# Side-chain swaps in an antibody Fv modelled against a Jatrophihabitans STAS domain protein

The starting design is an antibody Fv, a paired heavy and light variable domain, set against a STAS domain-containing protein from Jatrophihabitans. Every structure and every effect on binding described here is a computed prediction, and none is a measurement.

Target sequence: MAASAPHEHRPAEAVPFVGVEVATLSADHLRASLRVTGTVLPSSAPMLTSVLRTHLASGRRYLRVDLAAASVTDPEVIQTLVAARRSVSALGGMLVFDNAGPRVVDAIRRATLYVRADQLTSAS

Starting design: VH: EVQLVESGGGLVQPGGSLRLSCAASGFSFNNYLIHWVRQAPGKGLEWVASISPNGRLTYYADSVKGRFTISADTSKNTAYLQMNSLRAEDTAVYYCARENLGNLGGEFDYWGQGTLVTVSS VL: DIQMTQSPSSLSASVGDRVTITCRASQSIGYFLAWYQQKPGKAPKLLIYSASTLQSGVPSRFSGSRSGTDFTLTISSLQPEDFATYYCQQYVSDPPLTFGQGTKVEIK

The predicted pose of the binder on its target:
């Protein structure tokens, strides 16, 4: 039997039952990879953005979020993800959503096309 | 102490040009989007332009596209708004404001005092 | 473009009154809404962000709420320093960012 952590898991102190989990799979000084599990609603989207803010505060700028185990279909949640991607891009970084559903992909594509068209017309 | 100080406003004839500056102190440009917002006398707020810290992302309101150019010099912690082909409707107080990018928020948490641009006809 | 419609455009109120200002978005903007206060000759000041979160240093008599695309700023007991113009602003996506037309709160 492989030895687990040297300390016993502390009993949960009335931790709320959470339908959404955000886990950091890996991180270094510049990058982090995350996984989201569960159905993300407007009430639970702050769990994801809080983890993203923590990584940004640590100086990371290249963030990958795996959505394979998540359901992200609520329009307001999708707007939250697009806004986060905009902010990370404006910092000179990159926020990528892996295994995103078609609504997320479409929302990111529309936001990207709008920015590029604006940049081309403003360069005059 | 956080400060944003606009300068470069003044009186100009239609068709003229002005360059506004937004000098920041008390914080690093590197984490903030800088916005220009104007307010015509007795009117509401109108967003004009935005720039990312590295200068690579710029955004303009339709009313100023092709006439105004936003830029930034991170070594001087300063953003600029070059205004060309000025019109009477560009008469306004011009504010710069910052948006904290690391907070993933988007709100403008600090504004400068504004600089008046008058385009007299 | 997302249009923000504020109402009323102006109102008169007395010190101690409960004041309610509304802002309607032309499409869903989630919680990406801020409220600003502007006094004559001064720059706007952030009051509320994320629809309902008070900015640091803002008195608790200010509150914000959301119902769908309708957003409300409430001042529970109006004070003399609260006579100002109030603006909502959406920031749900990349520019263009849009402001409401403003609501002027005046002494009755």

Residues are numbered sequentially along each chain. Binder residues are labelled heavy or light, and the residues they contact belong to the target.

The Fv sits on a largely helical surface. In CDR-H3, heavy L101 and L104 lie against hydrophobic patches, and heavy E99 forms a salt bridge with target R86. Heavy S52 and L57 of CDR-H2 rest on A90, the backbone of heavy R56 hydrogen-bonds to Q119, and heavy N31 of CDR-H1 hydrogen-bonds to the loop residue R61. Light S28, G30, F32 and V92 gather around target Q79, while light D94 pairs with R86 and the framework residue light R66 with E76.

Each variant is built on the running best, initially this design, and compared with it.

## Heavy L104P

Heavy L104, in CDR-H3, lies against target L52, R53, L56 and A84. The swap to proline is predicted to impair binding severely.

The variant has no reliable pose on the target. Proline is shorter than leucine and restricts the backbone, so it probably leaves this hydrophobic patch underfilled and may also bend the loop.

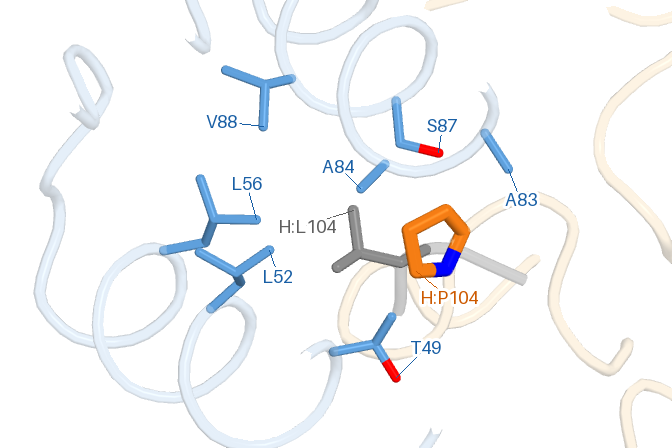
Heavy L104P near target L52, L56 and A84, with the old side chain in gray, the new one in orange and target residues in blue. In every panel, a dashed line is a polar contact in that particular model; a bond that most other predictions lack is treated as absent in the text.

## Heavy T58S/L101Q

Heavy T58, in CDR-H2, grazes target D118 and Q119, while heavy L101 covers S87, A90 and L91. Together the swaps give a large predicted loss.

No convincing complex emerges. Placing a polar amide on a mostly nonpolar patch seems a likelier cause than trimming a marginal threonine, although the effects are not separated.

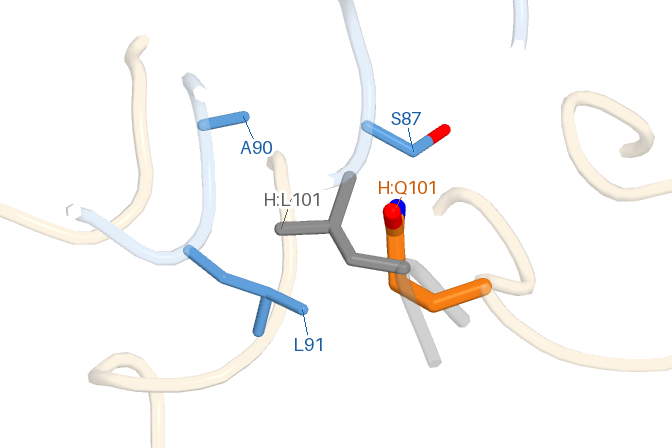
Heavy L101Q with target S87, A90 and L91, the variant overlaid on the earlier design's pose.

## Heavy L57N/light F32W

Heavy L57 rests on target A90, and light F32, in CDR-L1, lies across Q79, T80 and A83. This variant ranks far worse than the running best.

Its placement is uncertain. Asparagine makes a nonpolar contact polar, and tryptophan may be too large for the space phenylalanine occupies. Either could be responsible.

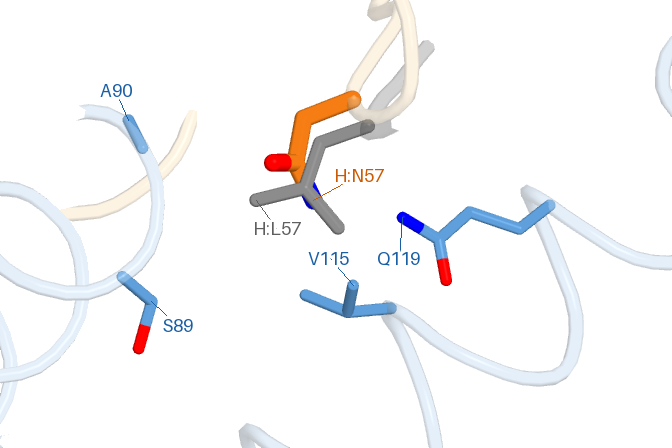
Heavy L57N beside target S89, A90, V115 and Q119.

## Heavy Y59H/L101I

Heavy Y59, in CDR-H2, only brushes target R86, whereas heavy L101 sits on S87, A90 and L91. In silico, the pair underperforms by a wide margin.

No dependable pose is found. Isoleucine is as hydrophobic as leucine but branches closer to the backbone, so shape may matter here, though the histidine could also contribute.

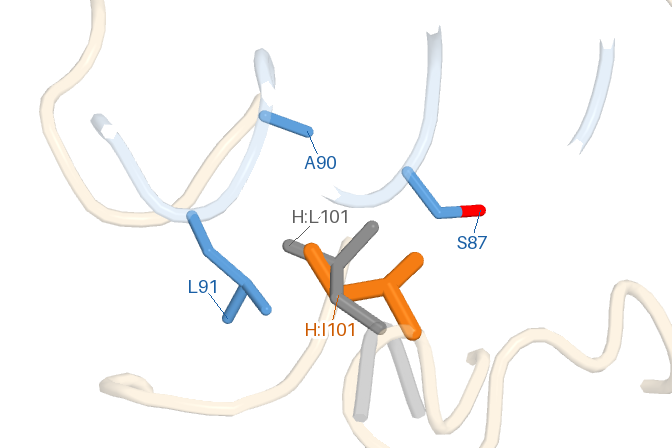
Heavy L101I against target S87, A90 and L91.

## Heavy S52G/N103D

Heavy S52 contacts target A90, and heavy N103, in CDR-H3, has a glancing contact with R53. The combination is predicted to be very harmful.

The modelled Fv finds no settled position. An aspartate near an arginine looks attractive on paper, so charge pairing does not explain the result. Glycine may loosen CDR-H2 while removing a small contact.

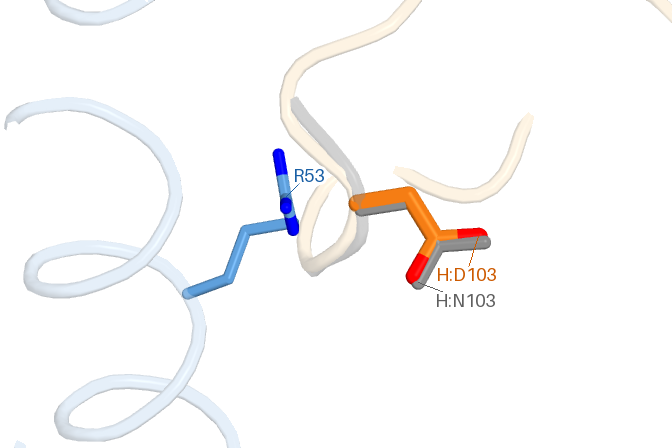
Heavy N103D next to target R53.

## Heavy L57W/light S28N

Heavy L57 lies on target A90, and light S28, in CDR-L1, hydrogen-bonds through its backbone to Q79. The result is a steep predicted loss.

The pose is too uncertain to assign contacts. Tryptophan may crowd the CDR-H2 edge of the interface, or asparagine may shift the CDR-L1 backbone.

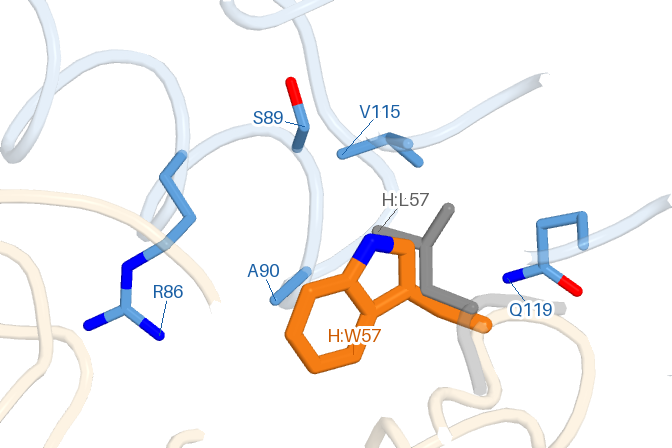
Heavy L57W near target R86, A90, V115 and Q119, with the variant superimposed on the earlier design's pose.

## Heavy N103R/light P95L

Heavy N103 skims target R53, and light P95, in CDR-L3, has no persistent target contact. The pair is predicted to be harmless but no real help, so neither swap is kept.

Heavy R103 makes a backbone hydrogen bond to R53, which need not involve its charge. Light L95 stays clear of the target, and neighbouring light D94 no longer packs against R86. The small changes may offset each other.

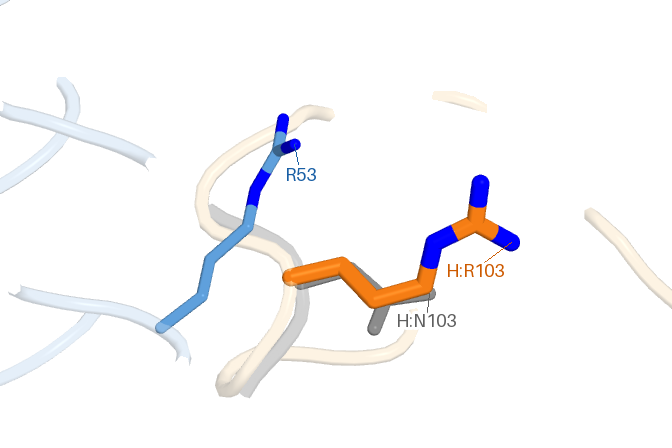
Heavy N103R alongside target R53.

## Heavy L101M/G102F

Heavy L101 covers target S87, A90 and L91, and the adjacent heavy G102 lightly touches R53, L56 and L91. With both replaced, the design ranks much worse.

No credible pose results, although both new residues are hydrophobic. Flexible methionine may fit less snugly than leucine, or the rigid phenyl ring may lack room.

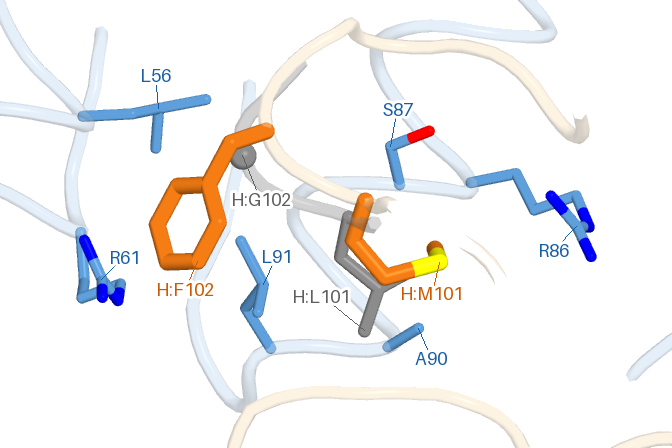
Heavy L101M/G102F among target L56, R61, S87, A90 and L91.

## Heavy L101I/G102R

The same residues, heavy L101 on target S87, A90 and L91 and heavy G102 at the edge of R53, L56 and L91, become isoleucine and arginine. This is predicted to impair binding greatly.

The complex is again poorly defined. Arginine brings positive charge near target R53 and R61. Isoleucine has now featured in large predicted losses with different partners, which casts suspicion on it without isolating it.

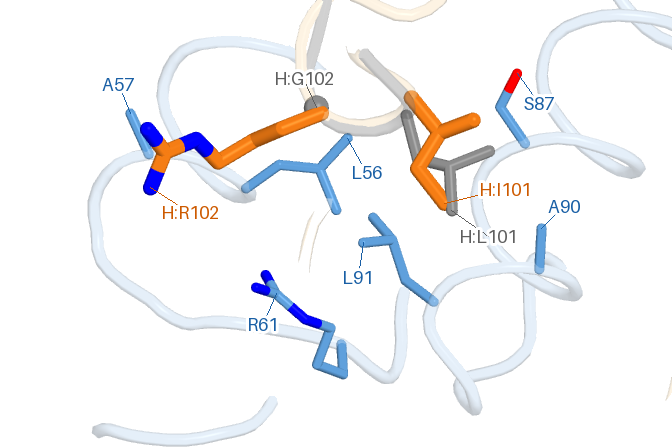
Heavy L101I/G102R near target L56, R61, S87, A90 and L91.

## Heavy L101R/light F32Y

Heavy L101 contacts target S87, A90 and L91, and light F32 contacts Q79, T80 and A83. The variant underperforms the running best in silico.

The drop is less severe than the earlier ones, but the pose remains unreliable. Arginine puts a charge on a nonpolar patch near target R86, and tyrosine adds a hydroxyl that may lack a partner. The contacts do not explain the smaller loss.

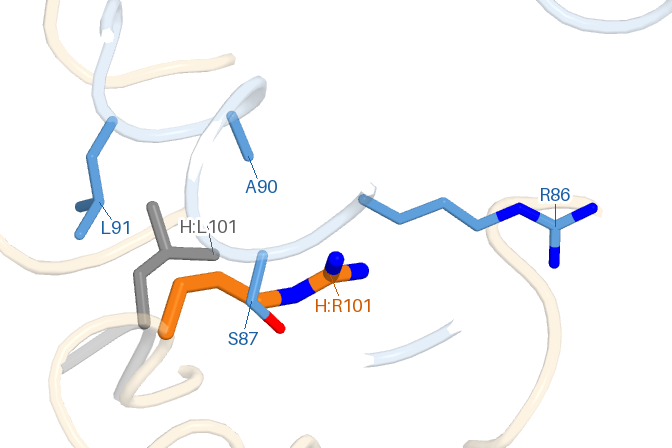
Heavy L101R with target R86, S87, A90 and L91.

## Heavy L57P/light D94W

Heavy L57 rests on target A90, while light D94, in CDR-L3, packs against R86 and forms a salt bridge with it. The pair is predicted to improve binding and becomes the running best.

Heavy P57 now lies against V115 and Q119. Light W94 packs on R86 and hydrogen-bonds to it through the backbone, and light P95 gains a contact with Y114. Both salt bridges to R86 disappear, including that of heavy E99. An aromatic ring can suit an arginine, and proline may steady CDR-H2, but the credit cannot be divided.

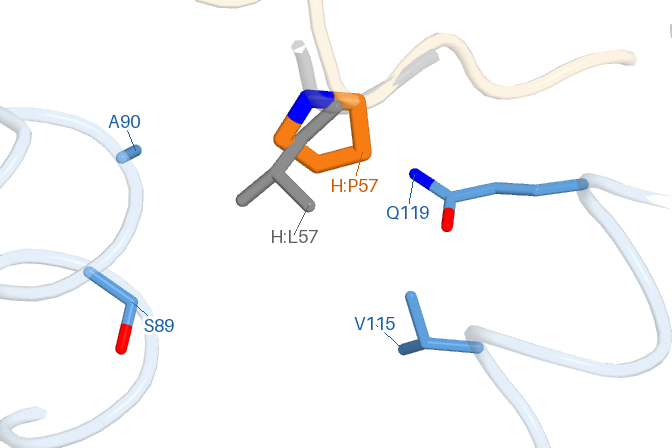
Heavy L57P beside target A90, V115 and Q119.

## Heavy P57E/light W94D

Heavy P57, on target V115 and Q119, becomes glutamate, and light W94, on R86, reverts to aspartate. The variant ranks far below the running best.

No trustworthy pose remains. The reversion presumably gives up whatever tryptophan contributes. Since the starting design docks with light D94 and differs from this variant only at heavy 57, glutamate there is the likely reason the pose is lost.

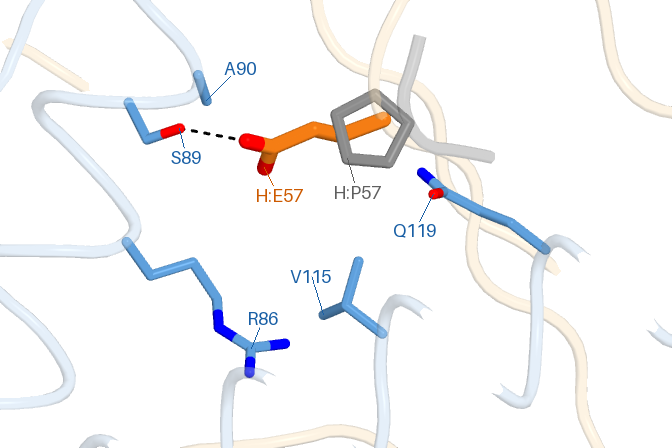
Heavy P57E near target R86, A90, V115 and Q119.

## Heavy E99T/light S93N

Heavy E99, now without its salt bridge, just reaches target S87, and light S93, in CDR-L3, makes no lasting contact. These swaps bring a large predicted gain, and both are carried forward.

Heavy T99 has no stable target contact, light N93 only grazes Q79, and light S28 loses a hydrogen bond to E76. The contacts do not account for the gain. Removing an unpaired charge from the base of CDR-H3 is one possibility, but neither swap is tested alone.

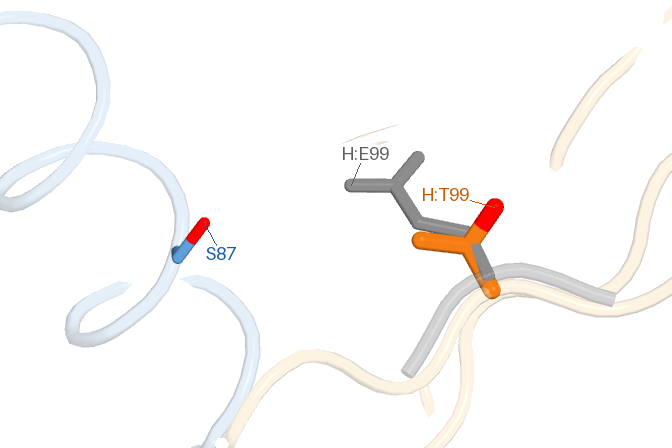
Heavy E99T near target S87.

## Heavy G102L

Heavy G102 makes only faint contact with target R53, L56 and L91. With leucine here, the variant outperforms the running best in silico and replaces it.

Heavy L102 packs against L56 and L91, and this gain belongs to a single swap. It probably fills hydrophobic space between the patches covered by heavy L101 and L104. The earlier phenylalanine and arginine came with swaps at heavy 101, so their own effects remain unknown.

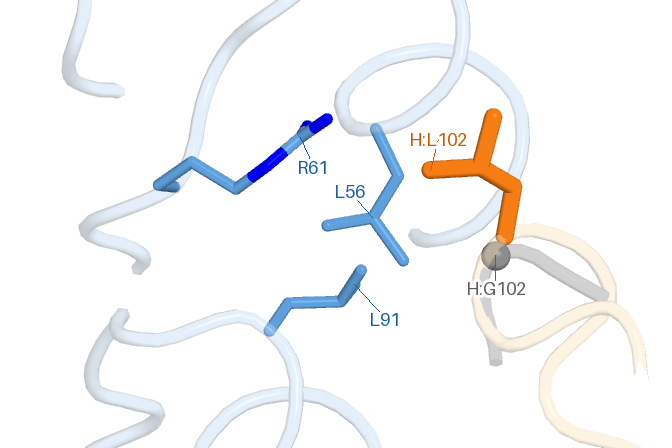
Heavy G102L with target L56, R61 and L91.

## Heavy L101T/G105Y

Heavy L101 still covers target S87, A90 and L91, and heavy G105, in CDR-H3, brushes S87. Changing both is predicted to be highly harmful, and the running best stands.

The Fv cannot be placed with confidence. Threonine is shorter and more polar than leucine, and tyrosine may not fit where glycine lets the loop approach the helix.

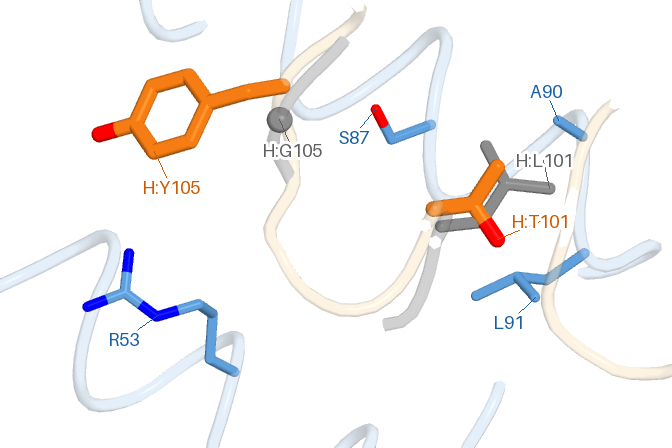
Heavy L101T/G105Y near target R53, S87, A90 and L91.

## The final design

The overall best carries heavy L57P/E99T/G102L and light S93N/D94W. It ranks far better than the start, with a confidently predicted interface.

Final design: VH: EVQLVESGGGLVQPGGSLRLSCAASGFSFNNYLIHWVRQAPGKGLEWVASISPNGRPTYYADSVKGRFTISADTSKNTAYLQMNSLRAEDTAVYYCARTNLLNLGGEFDYWGQGTLVTVSS VL: DIQMTQSPSSLSASVGDRVTITCRASQSIGYFLAWYQQKPGKAPKLLIYSASTLQSGVPSRFSGSRSGTDFTLTISSLQPEDFATYYCQQYVNWPPLTFGQGTKVEIK

In this model, heavy P53 also rests on target A90, heavy P57 and the T58 backbone engage Q119, and the framework residues heavy Y60 and K65 reach S122 and D118. Light S28 again hydrogen-bonds to E76.

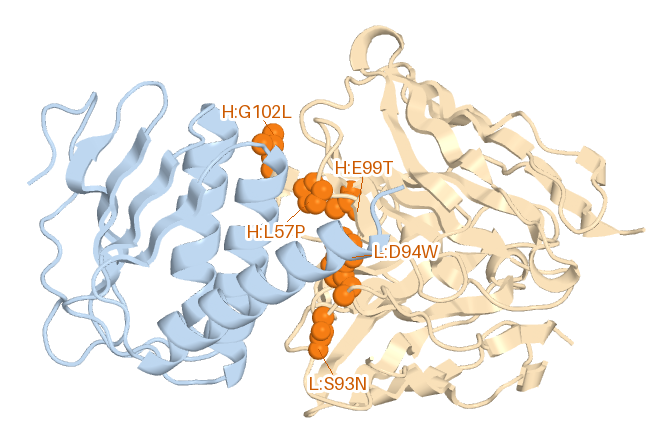
The final complex, with the target in pale blue, the binder in pale orange and side chains that differ from the start as orange spheres.

## What this target favors

The predictions favor leucines at heavy 101, 102 and 104, covering the helical surface around target L52, L56, A84, A90 and L91. Single swaps support heavy 102 and 104. Every replacement of heavy L101 ranks worse, even hydrophobic ones, though each comes with a second swap.

Around this core, they favor compact proline at heavy 57 together with tryptophan at light 94 against target R86, and uncharged threonine at heavy 99 together with asparagine at light 93. Salt bridges to R86 appear dispensable. The best model retains light F32 on target T80 and A83, hydrogen bonds from heavy N31 to R61 and light S28 to Q79, and a salt bridge from light R66 to E76.

The predictions argue against proline at heavy 104, glutamate at heavy 57 and replacing heavy L101. More tentatively, since these occur only in paired swaps, they disfavor asparagine or tryptophan at heavy 57, larger aromatics at light 32 and tyrosine at heavy 105.